Biochemist: The target is a VapC family toxin from a Micrococcales type II toxin-antitoxin system: MIVLDTNVVSEPLSRVPDQNVLRWIAEHATDLAITSITVAELRFGVQRMTEGRRRDHLAAAVHDLIVGAAERILPFDAEAADTAGRLRARRESVGRLVSAEDTMIAAICLAGGHALATRNTRDFDDAGVELHNPWAD

The starting design is a 70-residue minibinder: MIKLDIDFEKESKEEIAKKLREGIKEAKKDRLAGPGFLAALIAALMNPKIPKEKKEKIKEYLEKVIKIFQ

Predicted complex (target, then binder):
Amino acid sequence: MIVLDTNVVSEPLSRVPDQNVLRWIAEHATDLAITSITVAELRFGVQRMTEGRRRDHLAAAVHDLIVGAAERILPFDAEAADTAGRLRARRESVGRLVSAEDTMIAAICLAGGHALATRNTRDFDDAGVELHNPWAD
Amino acid sequence: MIKLDIDFEKESKEEIAKKLREGIKEAKKDRLAGPGFLAALIAALMNPKIPKEKKEKIKEYLEKVIKIFQ
Repeated sequence: MIVLDTNVVSEPLSRVPDQNVLRWIAEHATDLAITSITVAELRFGVQRMTEGRRRDHLAAAVHDLIVGAAERILPFDAEAADTAGRLRARRESVGRLVSAEDTMIAAICLAGGHALATRNTRDFDDAGVELHNPWAD
Repeated sequence: MIKLDIDFEKESKEEIAKKLREGIKEAKKDRLAGPGFLAALIAALMNPKIPKEKKEKIKEYLEKVIKIFQ
């Protein structure tokens, strides 16, 4: 499968989404997955917004995404967690700056043999994961 | 806000198409409703329990929704 990072999943939720990204998502939709890490990040992003109509609409959108994609939400399980620890240690040993969330998402992909869709392919080019950039492709 | 009460697994392809047309009309009227509609369609396409023929209908309407953002 192709796992979407949080930025890719967020594009349909933006005020003016990139048309090429939306079409890329539509073309690959039957092969897509998201992670439980992305679910947490989306919920955090909504809950921290100022109360109002936009927050209400995005909360409903995130809810619908979670419910509709439930079979395609990949867990951060023990195998992924072990992989994340190994990946973090390797990246630290070469001095690469690492987001904990990005490391966990990459580890889910690596442990499960999935590709990753991200805007920032350079952040992951050392992770041993097949990469897609919906903005460039 | 679009209130799309669509059960993609249970509803017929024809019932889904009718509700998708209604959702497109609402998304054209209220641009805040577009993101939720997109998210619901993408999530439905990702769901392996939904038959291919329904997914083909969803993809048809997804292209129409994308054009609303042009």

Where does it sit?

Structural biologist: On a mostly helical surface, where the target's nonpolar Pro12, Leu13, Leu22 and Leu65 are accompanied by charged residues such as Arg53, Asp64 and Glu71. Every structure and outcome here is computed, by comparing predicted interfaces, and none is measured.

Biochemist: The first candidate is L45W, in the binder's second helix, where Leu45 rests against target Ala29. Would the complex be more or less stable?

Structural biologist: Far less stable, by prediction. No reliable binding arrangement emerges, perhaps because tryptophan is too bulky to fit against the target helix.

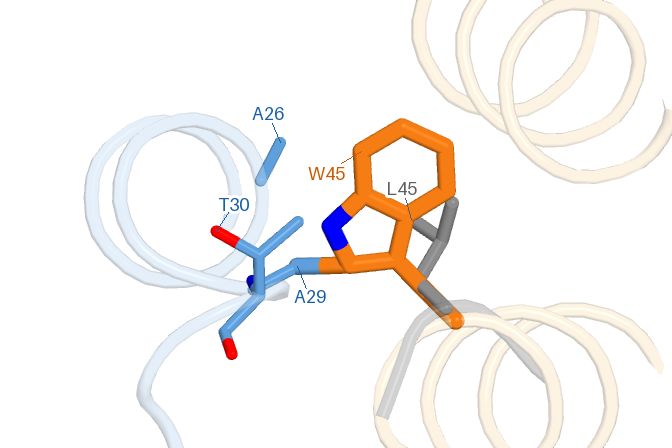
L45W near target Ala26, Ala29 and Thr30, with the old side chain gray, the new one orange and target residues blue. These views use one predicted model apiece and draw its polar contacts as dashes; only those that persist from model to model count as bonds in the text.

Biochemist: Neighboring binder Met46 contacts target Leu32, Ala33, Ala69 and Arg72. Does M46A gain or lose affinity?

Structural biologist: It loses a great deal of predicted affinity, and the binder cannot be placed with confidence. Alanine is probably too short to fill methionine's space.

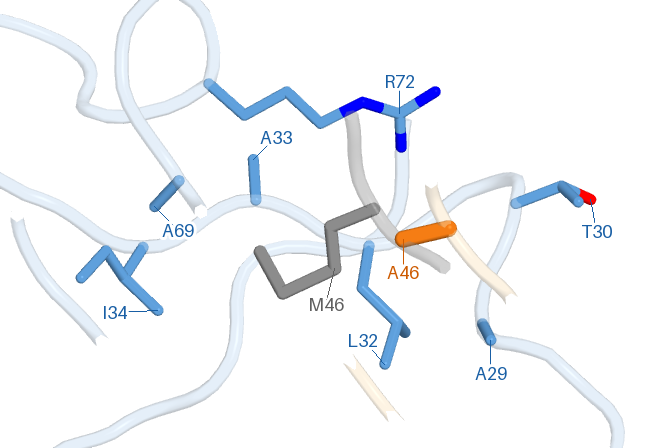
M46A among target residues including Leu32, Ala33, Ala69 and Arg72.

Biochemist: Lys55, in the binder's third helix, only grazes target Thr30. Does K55N weaken the interaction?

Structural biologist: No, the modelled interaction is essentially unaffected. Asparagine grazes Thr30 too. Binder Glu63 and Ile66 lose contact with target Arg23, apparently at little cost. The starting design remains the running best.

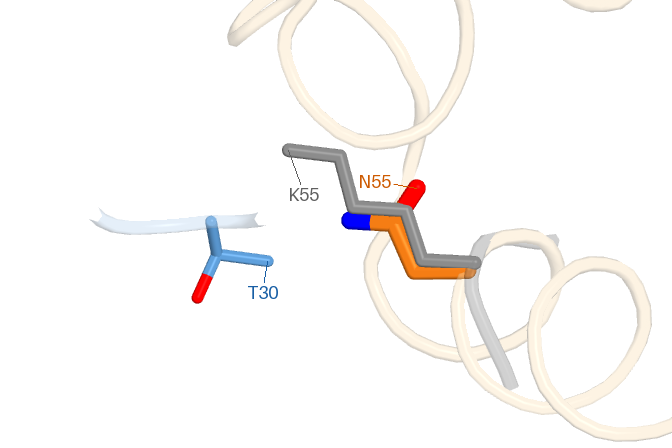
K55N beside target Thr30.

Biochemist: M46N replaces the methionine lying between target Leu32 and Ala69. More stable or less?

Structural biologist: Much less stable in the prediction, with no dependable placement. Since both alanine and the short, polar asparagine fail, I infer that this spot needs nonpolar reach.

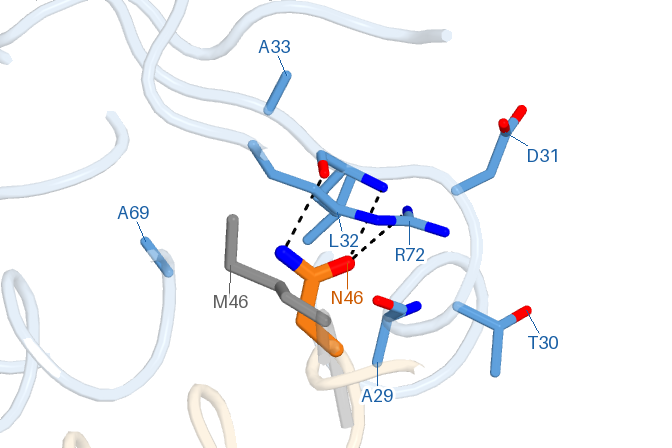
M46N with target residues including Leu32, Ala33, Ala69 and Arg72.

Biochemist: What does L45Q, at the contact with target Ala29, do to affinity?

Structural biologist: Predicted affinity is conserved, and the mutation isn't kept. Glutamine still meets Ala29, though binder Glu63 and Ile66 let go of target Arg23. Fit seems to matter more here than hydrophobicity.

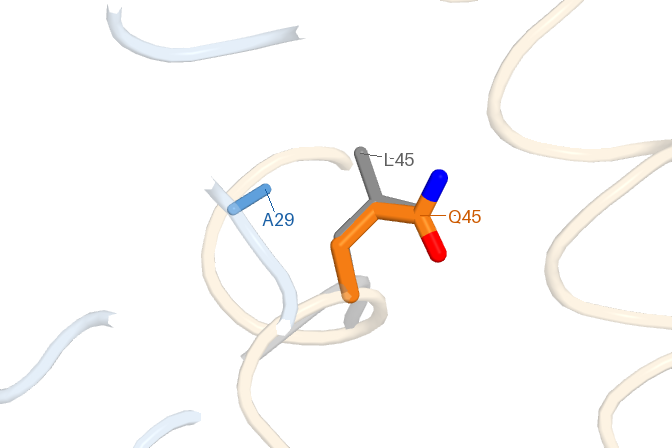
L45Q beside target Ala29.

Biochemist: Ala39, in the binder's second helix, touches target Ala61. Does A39L weaken the interaction?

Structural biologist: No, it is predicted to tighten, and this becomes the running best. Leucine keeps Ala61 and also reaches target Pro12, Leu13 and Leu65, probably filling a hydrophobic space that alanine left open. The salt bridge from binder Glu63 to target Arg23 disappears.

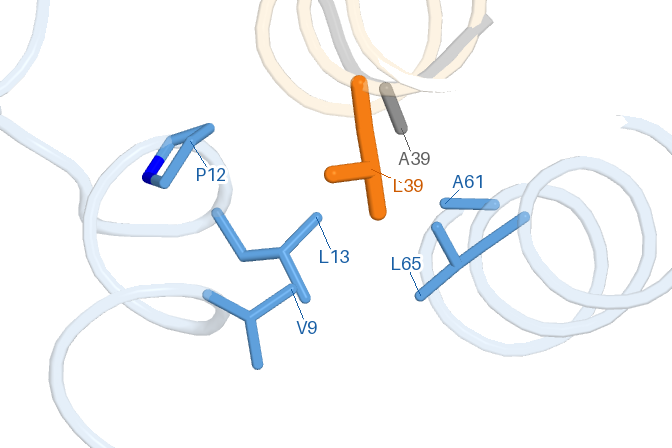
A39L among target Val9, Pro12, Leu13, Ala61 and Leu65.

Biochemist: With Leu39 in place, binder Leu32, early in that helix, lies against target Arg53, Arg54 and His57. How stable is the complex with L32Q?

Structural biologist: About equally stable, as modelled, so leucine stays. Glutamine gives up the arginines but retains the packing and backbone hydrogen bond with His57, which may be enough. Elsewhere, binder Lys49 gains packing against target Glu71.

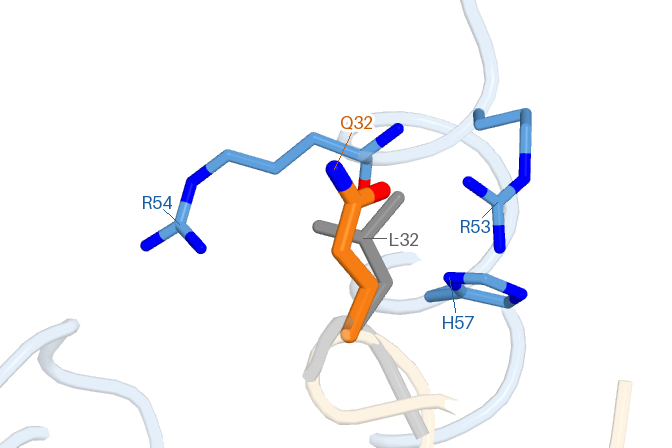
L32Q beside target Arg53, Arg54 and His57.

Biochemist: Leu62, in the binder's third helix, contacts target Ala26. Does L62E gain or lose affinity against the running best?

Structural biologist: Neither, by prediction, and it isn't adopted. Glutamate still touches Ala26, presumably through its methylene groups. Binder Glu63 regains its salt bridge and binder Phe69 reaches target Leu22, while binder Ile42 loses target Pro12.

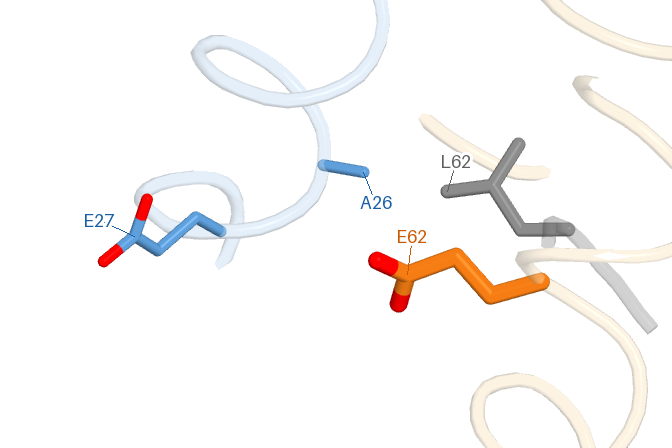
L62E near target Ala26 and Glu27.

Biochemist: Leu38, in the binder's second helix, nestles against target Pro12 and Leu22. Is the interaction weaker with L38E?

Structural biologist: Yes, it is expected to be far weaker. No convincing complex is found, probably because burying a charge against those nonpolar residues is costly.

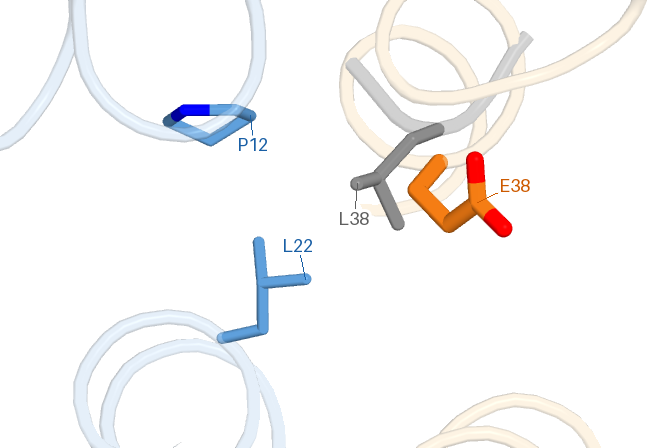
L38E beside target Pro12 and Leu22.

Biochemist: Phe69, ending the binder's third helix, leans on target Pro17. Would F69Y change the complex's stability?

Structural biologist: Computed stability is about the same, so phenylalanine stays. Tyrosine keeps the proline contact, as a similar ring might, and adds a backbone hydrogen bond with target Gln19 without evident benefit.

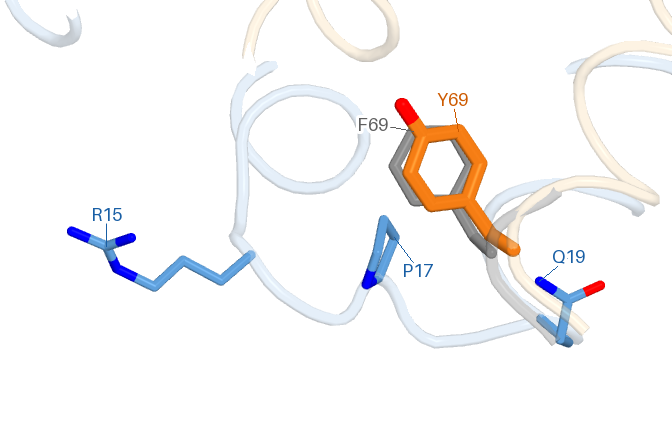
F69Y near target Arg15, Pro17 and Gln19.

Biochemist: Ala43, in the binder's second helix, sits against target Leu65 and Gly68. Does affinity rise or fall with A43Y?

Structural biologist: Predicted affinity falls sharply. Tyrosine touches target Asp64, Leu65 and Ala69, but binder Leu39 loses target Ala61 and Leu65. The ring probably wedges closely fitting helices apart.

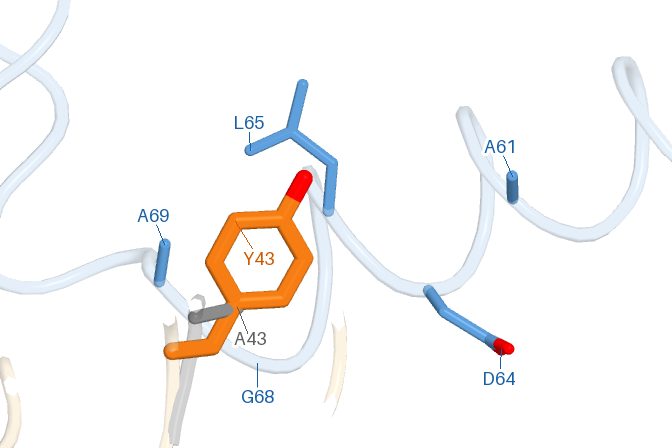
A43Y among target Ala61, Asp64, Leu65, Gly68 and Ala69.

Biochemist: Lys3, in the binder's opening loop, just brushes target Ala60. Does K3A weaken the interaction?

Structural biologist: No, the modelled interaction tightens, and K3A joins A39L in the running best. Ala3 makes a backbone hydrogen bond with target Asp64. Binder Ile2 settles against target Ala60 and binder Lys49 against target Glu71, while binder Met1 leaves target His57. Removing the long side chain may let the loop lie closer.

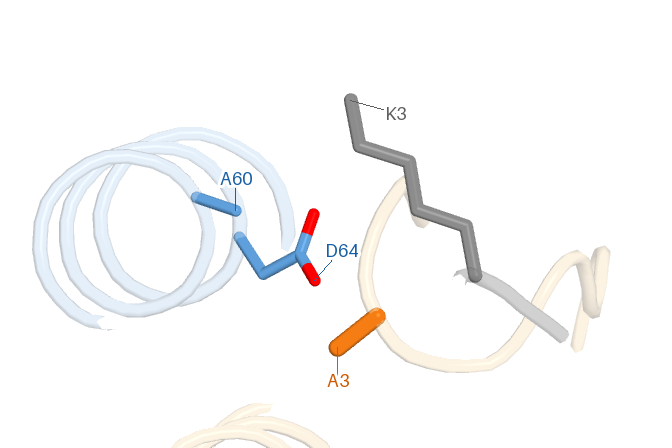
K3A near target Ala60 and Asp64.

Biochemist: On that background, A43G removes the methyl group facing target Leu65 and Gly68. Is the complex more or less stable?

Structural biologist: Less stable, by prediction. Glycine hardly reaches that surface, and binder Met46 loses target Arg72, although binder Ala40 picks up target Asp64. Glycine probably sacrifices packing and helix stability, whereas tyrosine seems too large.

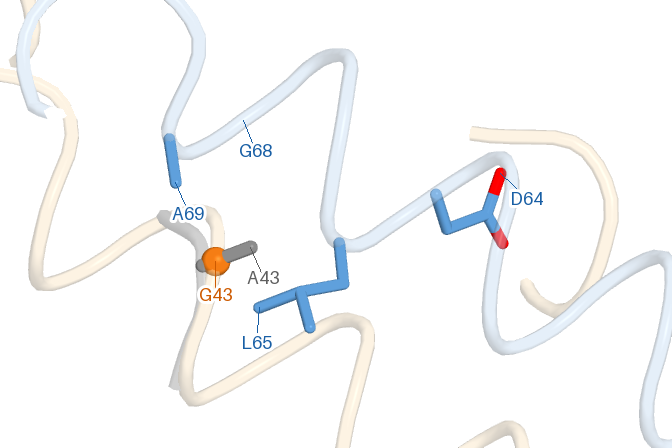
A43G beside target Asp64, Leu65, Gly68 and Ala69.

Biochemist: Does L45F, replacing the leucine against target Ala29, gain or lose affinity?

Structural biologist: The predicted loss is large. Phenylalanine still contacts Ala29, and binder Lys49 loses its packing with target Glu71, which hardly explains so large a drop. With tryptophan also failing and glutamine tolerated, I suspect rigid rings fit poorly.

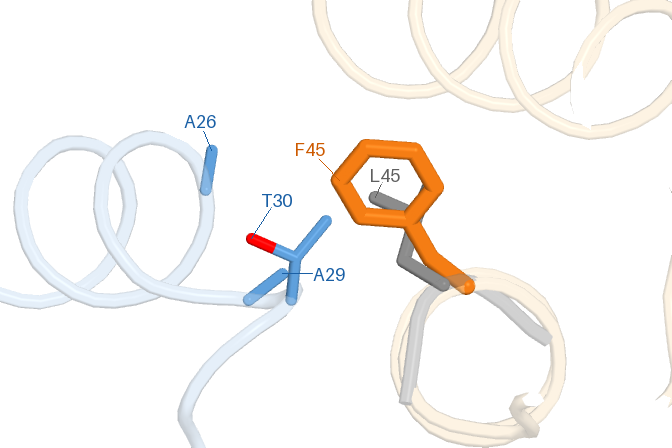
L45F near target Ala26, Ala29 and Thr30.

Biochemist: Lys59, in the binder's third helix, skims target Ala26 and Thr30. Does K59I loosen the interaction?

Structural biologist: Yes, it is predicted to weaken. Isoleucine makes no consistent target contact, binder Leu39 loses target Pro12, and binder Ile66 loses its backbone hydrogen bond with target Gln19. The effect may be indirect, through a shift in how the binder sits.

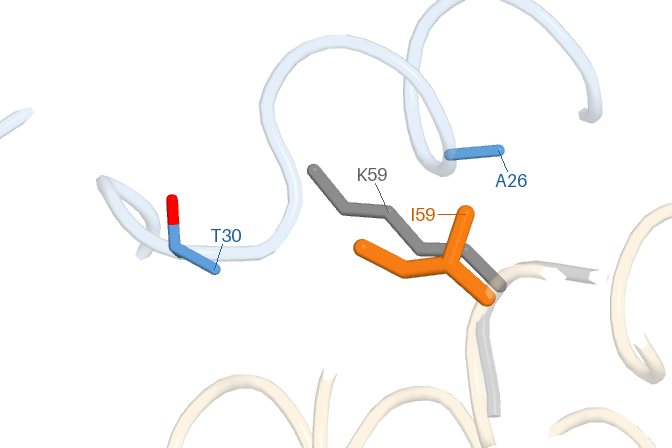
K59I near target Ala26 and Thr30.

Biochemist: Asp30, in a binder loop, forms a salt bridge with target Arg53. Would D30Y make the complex more or less stable?

Structural biologist: Far less stable, as computed. Tyrosine finds no lasting partner, and binder Leu32 loses target Arg53 and Arg54 and its hydrogen bond with His57. New contacts from binder Asn47 to target Gly68 and binder Gln70 to target Gln19 don't compensate. The salt bridge probably anchors this end of the interface.

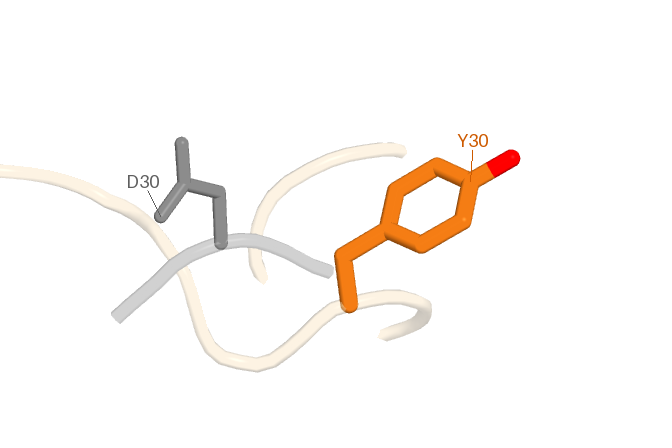
D30Y, with the old binder laid onto the new pose and no target residue close enough to draw.

Biochemist: Which design is best overall?

Structural biologist: The one carrying A39L and K3A, predicted to bind far better than the start, with a confidently modelled interface: MIALDIDFEKESKEEIAKKLREGIKEAKKDRLAGPGFLLALIAALMNPKIPKEKKEKIKEYLEKVIKIFQ

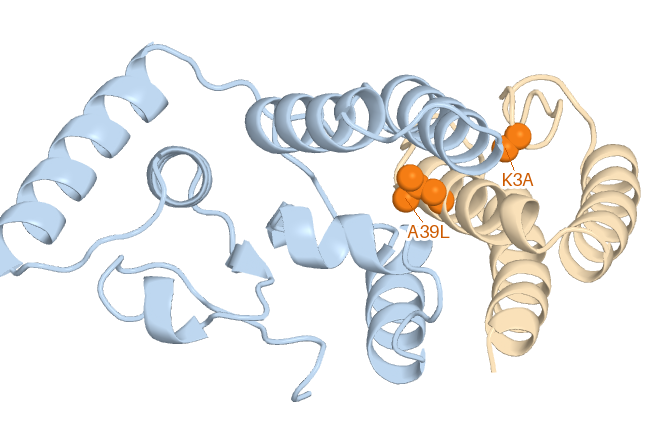
The final complex, with the target pale blue, the binder pale orange and the side chains from K3A and A39L as orange spheres.

Biochemist: So what does this target want from a binder?

Structural biologist: The predictions favor a nonpolar face on the binder's second helix, sized position by position. That means leucine at 38 against target Pro12 and Leu22, leucine at 39 reaching target Leu13 and Leu65, alanine at 43 against target Gly68, and a long methionine at 46. Around that core, they favor binder Asp30 paired with target Arg53, and a small residue at binder position 3, with a backbone hydrogen bond to target Asp64.

Binder positions 32, 45, 55, 62 and 69 each tolerate a polar replacement without gaining from it. The predictions argue against aromatic rings at 30, 43 and 45, glycine at 43, a negative charge at 38, short side chains at 46, and isoleucine in place of Lys59.